The target was a DNA transposition protein from Sphingomonadales, or possibly a single domain of it. The site addressed by the starting design, a minibinder of 66 residues, was a largely helical surface with a hydrophobic centre and polar groups around its edge. All structures and outcomes described here came from computational assessment of the interface, and none was measured in an experiment.

The target sequence was: MAKAPSHPNQIAFCFDPPSAPSGEAALAGFERRTNVFVGEMLNSDDRDRYAIAAEVSKLLGSDVSKAMLDAYSSPAREDHKVPFTRLMAIVAVTERYDLLDKHMREAGCGVVTGRELETAELGSLEQEIRQMQARARELRKTAPPLRRGGTGE

The starting binder sequence was: SESLFEFVFSLMKLALGVNEKYEKEFKKAFKKLFDDGKYDDDNFTLSDFVALLRVARPIYKEILSQ

In silico complex, binder last:
Amino acid sequence: MAKAPSHPNQIAFCFDPPSAPSGEAALAGFERRTNVFVGEMLNSDDRDRYAIAAEVSKLLGSDVSKAMLDAYSSPAREDHKVPFTRLMAIVAVTERYDLLDKHMREAGCGVVTGRELETAELGSLEQEIRQMQARARELRKTAPPLRRGGTGE
Amino acid sequence: SESLFEFVFSLMKLALGVNEKYEKEFKKAFKKLFDDGKYDDDNFTLSDFVALLRVARPIYKEILSQ
């Protein structure tokens, strides 16, 4: 079978050495393209950005506002770099692993997701994100009362 | 931070297909690489992850060749 029923949603997470650009110069503009990628995820989602921000905040256990999502998705604000954990939370909430893979391939990398084996890898990614957020919430419950951050470490 | 490191390391293991046999040795080497960047949750980006991955790949291959 060339395709399983779930094949159209399958994404390859692969870090094969490509012939594509490498080194620091190859990453020039990557931050701007990352902001474009964030915009693609947000704009293709059925939810409005306030709802997405709420889900991202719930997953992270910290406040991520619509204004932050707007900044992260603006190519003109590449100096306002999206933190890795917030980016991964946006990916997890939107489930646009296909867009993540597309973006990573431009940097010479890829992302694999799929059914049996790729489901295990996808499940591991989702589980790691969720475990990190659950741990942050538990630490916030027991954190010293003088700080309200609770996350961001 | 340690929680950021553990999250990034988990993804690095998946990305490189790190074998359980070599995980502790690779984790030690990667932690040194990661700590040199002086990252925290607010300044670690996808670009940093990609840069670390490109450096970590030959490190892991060196470990495999022992």
């Amino acid at each position: 079978m060339a395709k399983a029923p779930s094949h159209p949603n399958q994404i390859a997470f692969c870090f094969d050495p490509p012939s594509a650009p490498s080194g620091e110069a190859a990453l020039a503009g990557f931050e701007r393209r990352t902001n474009v990628f964030v915009g693609e995820m947000l704009n293709s989602d059925d939810r409005d950005r306030y709802a997405i921000a709420a889900e991202v905040s719930k997953l992270l256990g910290s406040d991520v506002s619509k204004a932050m999502l707007d900044a992260y998705s603006s190519p003109a604000r590449e100096d306002h770099k999206v933190p890795f954990t917030r980016l991964m939370a946006i990916v997890a909430v939107t489930e646009r692993y296909d867009l993540l893979d597309k973006h990573m391939r431009e940097a010479g990398c890829g992302v694999v997701t799929g059914r049996e084996l790729e489901t295990a890898e996808l499940g591991s990614l989702e589980q790691e994100i969720r475990q990190m957020q659950a741990r942050a919430r538990e630490l916030r419950k027991t954190a010293p009362p003088l700080r309200r951050g609770g996350t961001g470490e | 931070s340690e929680s950021l490191f553990e999250f990034v390391f988990s993804l690095m293991k998946l990305a490189l297909g790190v074998n359980e046999k070599y995980e502790k040795e690779f984790k030690k080497a990667f932690k040194k690489l990661f700590d040199d960047g002086k990252y925290d949750d607010d300044n670690f980006t996808l670009s940093d992850f990609v840069a670390l991955l490109r450096v970590a790949r030959p490190i892991y291959k060196e470990i495999l060749s022992q």

In the starting model, the binder gathered around target F84, with F7, V8 and L11 from its first helix, F44 from a loop, and L46 and F49 from its third helix. The third helix also covered target F30, while the first reached target S124, E128 and M132. Each candidate was made from the best design so far, called the reference, and compared with it.

The first candidate swapped L to V at position 4, in the binder's first helix, where the leucine had only grazed target T85. Predicted affinity was much lower. The valine grazed T85 too, but binder S10 lost its hydrogen bond and packing with target E128, and binder L14 left target S124. Position 4 may therefore have influenced how the rest of the helix lay against the target.

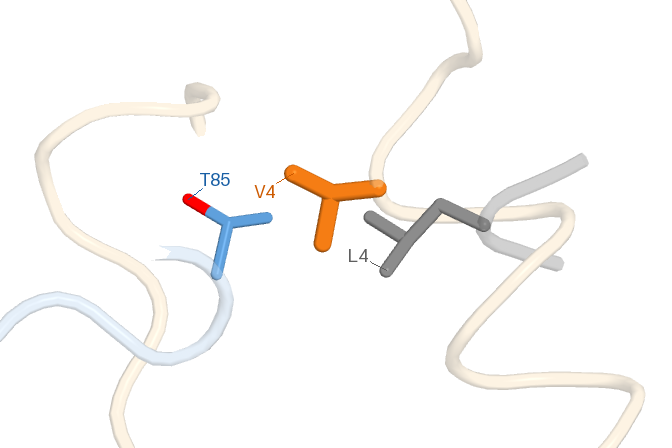
The swap of L to V at position 4 is shown beside target T85, with the old side chain in gray, the new one in orange and the target in blue. Each close-up shows one of several predicted models, with close polar atoms joined by dashes; the discussion ignores those that don't recur across predictions.

A swap of D to S at position 41 altered a binder loop residue that had marginal contact with target P83 and T85. It was predicted to diminish binding greatly. The serine found no stable partner, and the binder shifted, losing the packing of its S10 and L14 against target E128 and S124. The aspartate may have helped to shape the loop leading into the interface.

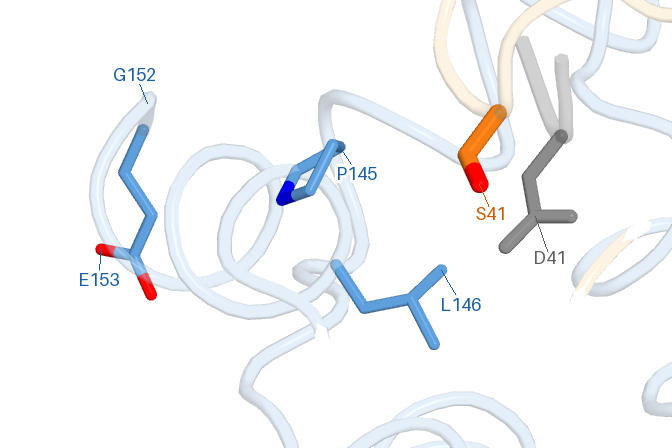
The swap of D to S at position 41 is shown with target P145, L146, G152 and E153.

In the third helix, V to L at position 50 enlarged a side chain that had rested against target F30 and A107. This candidate had lower predicted affinity. The leucine kept F30 but exchanged A107 for M104, and as the binder moved, its F7 lost target M132 and its S10 lost target E128. The extra bulk was probably accommodated at the expense of the first helix.

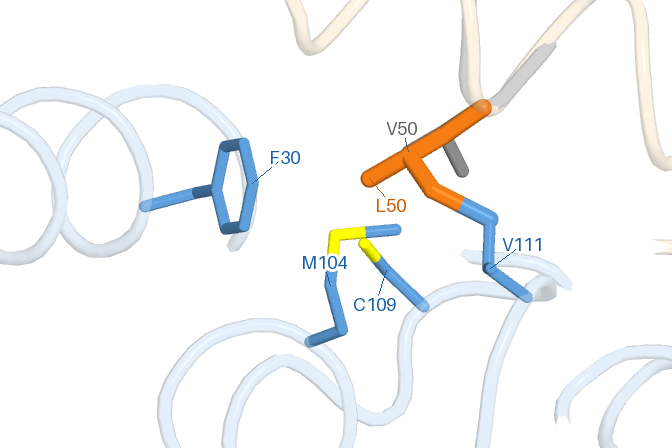
With the old binder laid onto the new pose, V to L at position 50 appears among target F30, M104, C109 and V111.

The next swap was L to F at position 46, where the leucine had sat among target F30, F84, L87 and M104. Predicted affinity fell sharply. The ring retained F84 and L87 but met T34, H103 and A107 in place of F30 and M104. The binder shifted, and its S47 also came away from F30. A large, rigid ring seemed a poor match for this hydrophobic pocket.

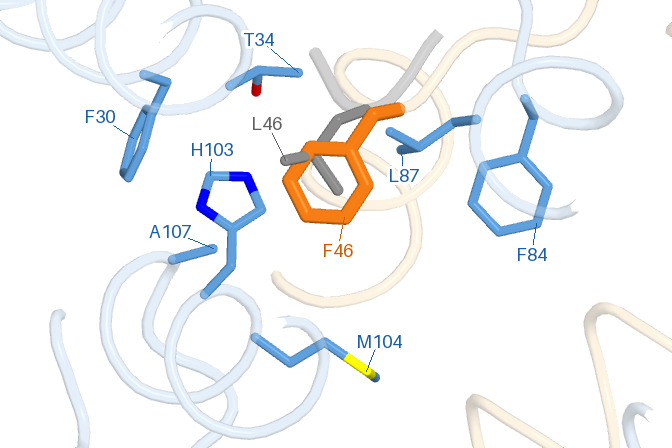
Target F30, T34, F84, L87, H103, M104 and A107 are drawn around the swap of L to F at position 46.

With L to H at position 4, a polar ring replaced the leucine that had brushed target T85. The change was predicted to diminish binding. Histidine made a similarly faint contact, while the binder changed its placement and its L14 lost target S124. As with valine, the visible loss lay further along the helix, suggesting an indirect effect.

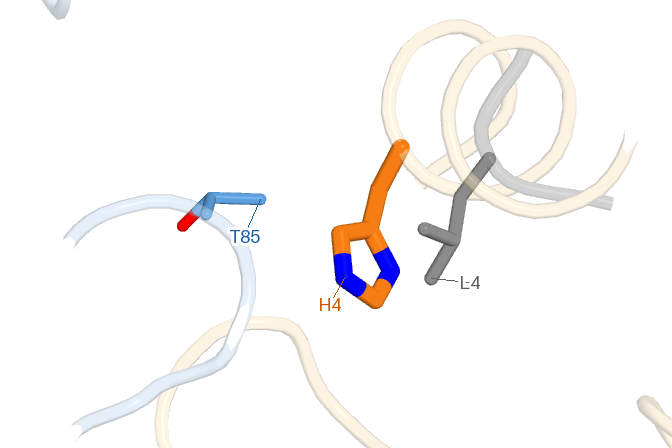
The swap of L to H at position 4 is shown next to target T85.

Another candidate carried D to R at position 41, reversing the charge of the loop residue at the fringe of target P83 and T85. Its predicted affinity was far lower than that of the reference. The binder could not be placed reliably on the target, so no new contacts could be read and the structural cause remained open.

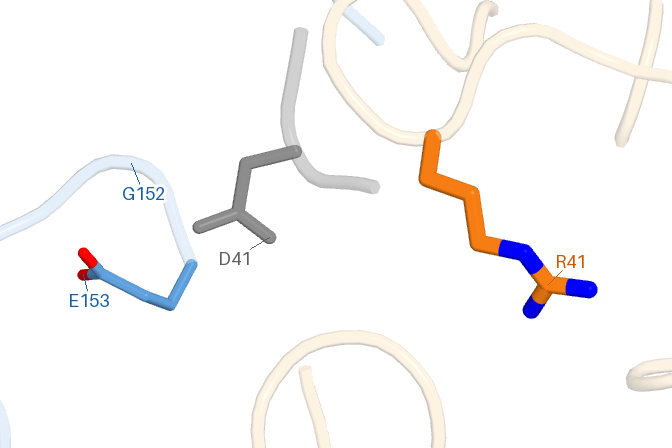
The variant with D to R at position 41 is laid onto the earlier design's pose, with target G152 and E153 drawn.

Swapping V to E at position 50 put a carboxylate where valine had lain against target F30 and A107. A large drop in predicted affinity followed. No dependable arrangement of the complex emerged. A plausible reason was the cost of stripping water from a charged group to set it against a nonpolar surface.

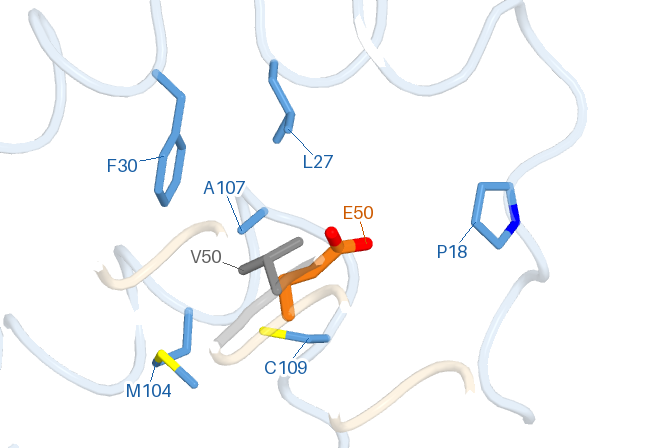
The swap of V to E at position 50 is shown with target P18, L27, F30, M104, A107 and C109.

The swap of L to E at position 4 introduced a negative charge in place of the leucine's light touch on target T85. Predicted affinity was lower. The glutamate held no lasting contact with the target, and the binder settled differently, with its S47 no longer against target F30. Glutamate generally suits helices, so the loss of leucine's nonpolar shape seemed a likelier cause than poor helix formation.

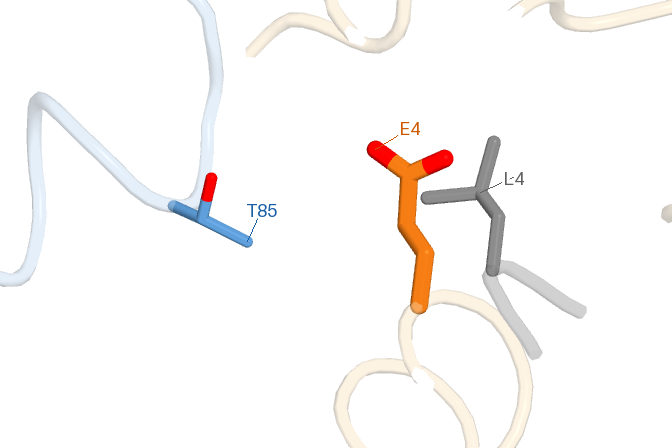
Target T85 is drawn beside the swap of L to E at position 4.

In the loop, D to Y at position 41 exchanged the aspartate that had skirted target P83 and T85 for a large aromatic residue. This was predicted to diminish binding severely. The modelled complex was too uncertain to yield contacts. Since small polar, positive and aromatic replacements had all fared badly, something particular to aspartate, perhaps its charge or local hydrogen bonding, appeared to matter.

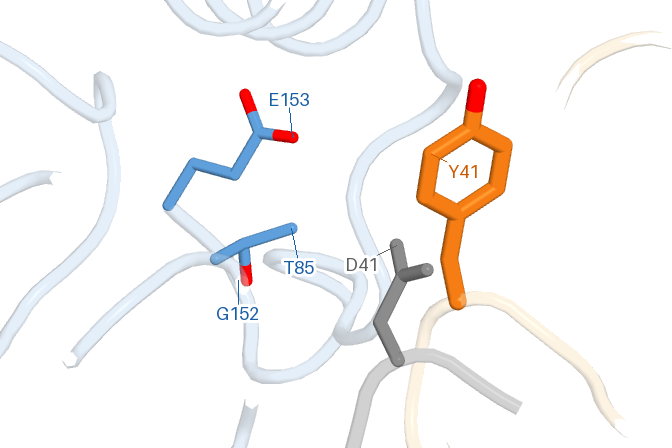
The swap of D to Y at position 41 is shown with target T85, G152 and E153.

A further candidate swapped L to M at position 46, placing a flexible side chain where leucine had met target F30, F84, L87 and M104. Its predicted affinity was lower. Methionine kept all those partners and added H103, although the binder shifted. Reaching more residues did not mean a better fit, and together with the phenylalanine result this suggested a pocket suited to leucine's compact, branched shape.

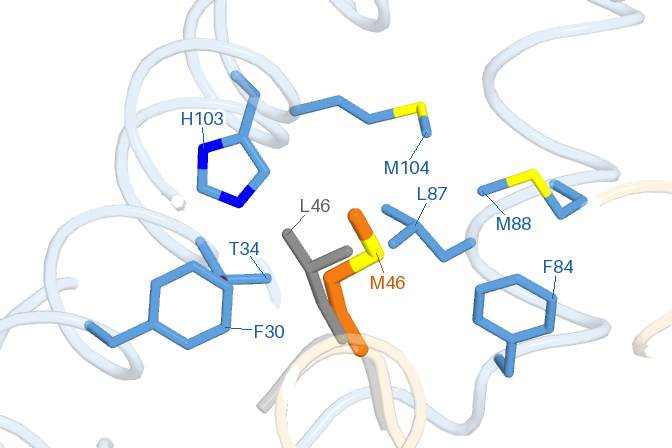
Target F30, T34, F84, L87, M88, H103 and M104 are drawn around the swap of L to M at position 46.

With L to K at position 4, a positive charge took the place of the leucine bordering target T85. Predicted affinity dropped steeply. No trustworthy binding geometry was obtained, so contacts could not account for the result, though it agreed with a preference for leucine here.

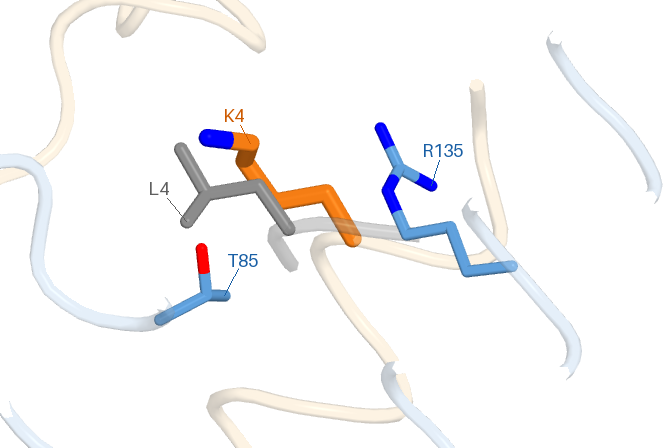
The swap of L to K at position 4 is shown with target T85 and R135.

At the binder's amino terminus, S to R at position 1 replaced a serine that had scarcely reached target E153. The swap was predicted to diminish binding, and the starting design remained the reference. Despite their opposite charges, the arginine formed no persistent contact with E153, or with any other target residue. The binder moved and its F49 gained target F13, but these changes did not clearly explain the decline.

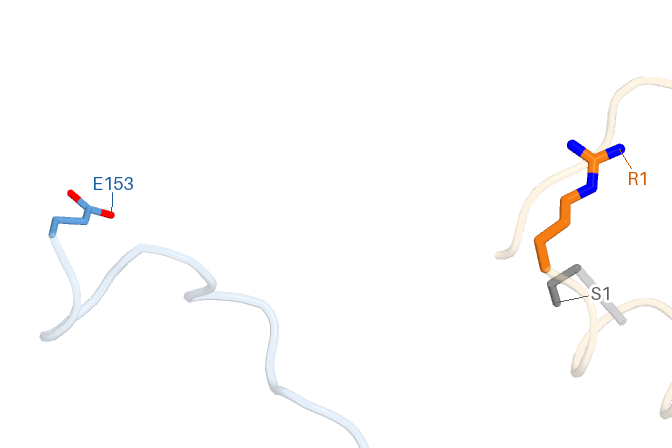
Target E153 is drawn with the swap of S to R at position 1.

In the first helix, L to T at position 14 put a smaller, more polar residue where leucine had leaned on target S124. Predicted affinity was higher, and this candidate became the reference. The threonine lay against target A12, and in the shifted complex binder L11 and F49 both gained target F13. Binder F7 gave up target M132, and binder S10 lost its hydrogen bond and packing with target E128. The benefit probably came from hydrophobic packing on the target strand carrying A12 and F13, which the shorter side chain may have allowed to approach.

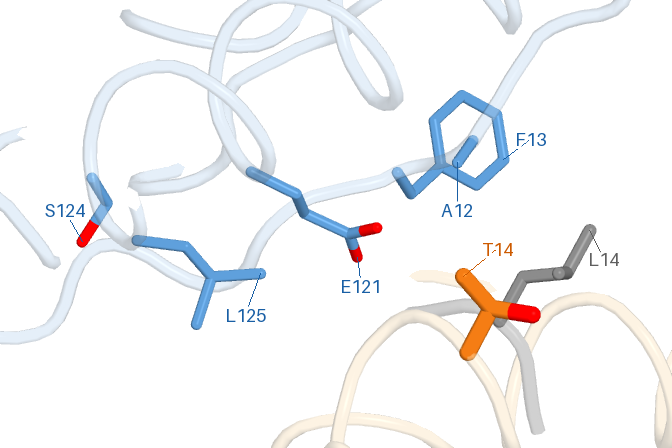
The swap of L to T at position 14 is shown with target A12, F13, E121, S124 and L125.

On this new reference, A to P at position 15 changed an alanine that sat against target F13. The candidate had much lower predicted affinity. Proline made no sustained target contact, and the binder was displaced. Its F49, L53 and Y60 gained target M104, C109 and F15, respectively, but its R54 lost a hydrogen bond to the backbone of target A107. Proline lacks the amide hydrogen needed for helical hydrogen bonding and probably distorted the first helix.

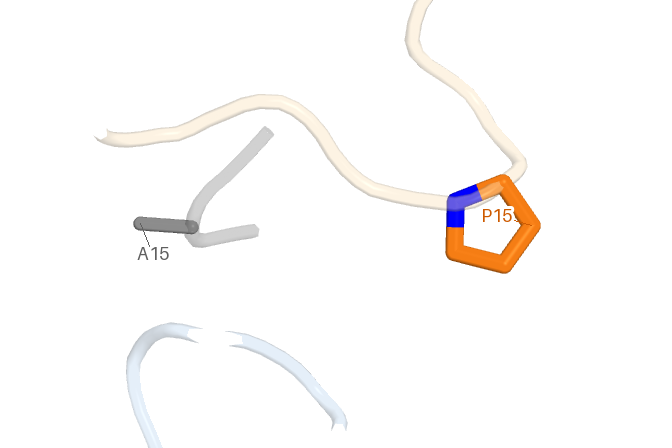
The swap of A to P at position 15 is shown with the old binder laid onto the new pose and no target residue close enough to be drawn.

The next candidate kept T14 and swapped L to R at position 4, where leucine still made only glancing contact with target T85. This was predicted to diminish binding substantially. Arginine touched T85 just as lightly, and binder L53 gained target C109, so the contacts offered no explanation. Across all its replacements, L4 seemed more likely to support the binder's own structure than to grip the target.

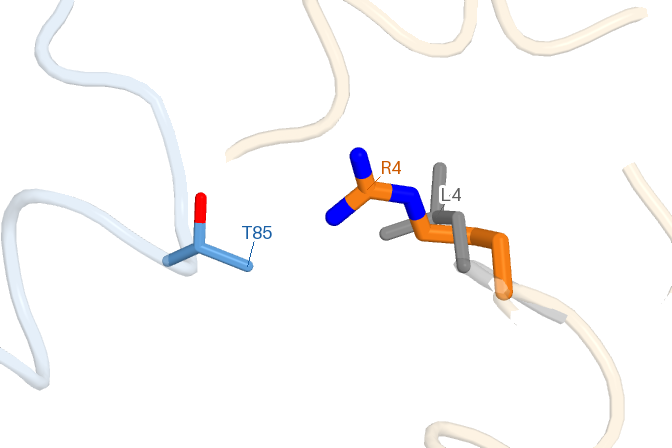
The swap of L to R at position 4 is shown beside target T85.

In the third helix, S to T at position 47 added a methyl group to a residue that was hydrogen bonded to target E31. The swap was predicted to boost binding and was carried forward with T14 in a new reference. Threonine preserved the bond to E31, and no contacts changed to explain the gain. Its branched side chain may have held the hydroxyl more firmly in a useful orientation.

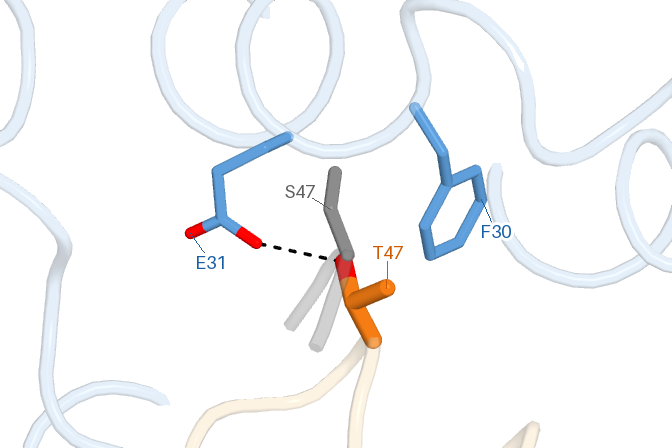
Target F30 and E31 are drawn with the swap of S to T at position 47.

A swap of A to S at position 15 added a hydroxyl to the alanine resting on target F13. Predicted affinity was essentially unchanged, and the reference was retained. Serine stayed against F13 and formed a hydrogen bond to its backbone. However, the binder shifted, its L11 lost F13, and its R54 lost a hydrogen bond to the backbone of target G23. The gain and the losses may have roughly cancelled.

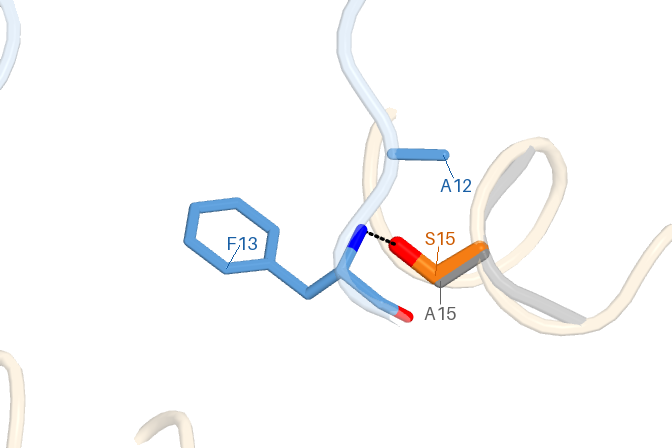
With the old binder laid onto the new pose, A to S at position 15 appears beside target A12 and F13.

The best design overall combined L to T at position 14 with S to T at position 47. Its interface was modelled with confidence, and its predicted affinity was much higher than that of the starting design.

Its sequence was: SESLFEFVFSLMKTALGVNEKYEKEFKKAFKKLFDDGKYDDDNFTLTDFVALLRVARPIYKEILSQ

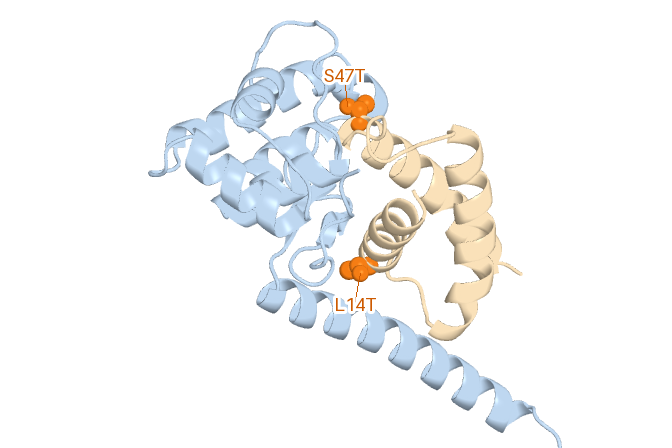
The whole final complex is shown with the target in pale blue, the binder in pale orange and the side chains that differ from the start as orange spheres.

Taken together, the predictions favored a binder that surrounded target F84 with hydrophobic side chains, supplied by F7, V8, L11, F44, L46 and F49, with F44 also making a hydrogen bond between the backbones. Against target F30, fit appeared to matter more than size: leucine was preferred at binder position 46 and valine at position 50. The favored design also engaged the target's A12, F13 and F15. Binder T14 met A12, binder L11 and F49 covered F13 alongside a small residue at position 15, and binder L16, L53 and R57 lay against F15.

Around this core, the predictions favored threonine at binder position 47 as the hydrogen bonding partner of target E31. In the final model, binder R54 bonded to the backbone of target G23 and A107, and binder D42 and R57 formed salt bridges with target R86 and D16, respectively, although no swap tested these positions. The changes to avoid, as computed, were a larger or longer side chain at position 46, extra bulk or negative charge at position 50, proline at position 15 and arginine at position 1. The predictions also favored keeping binder L4 and D41, however slight their direct contact with the target.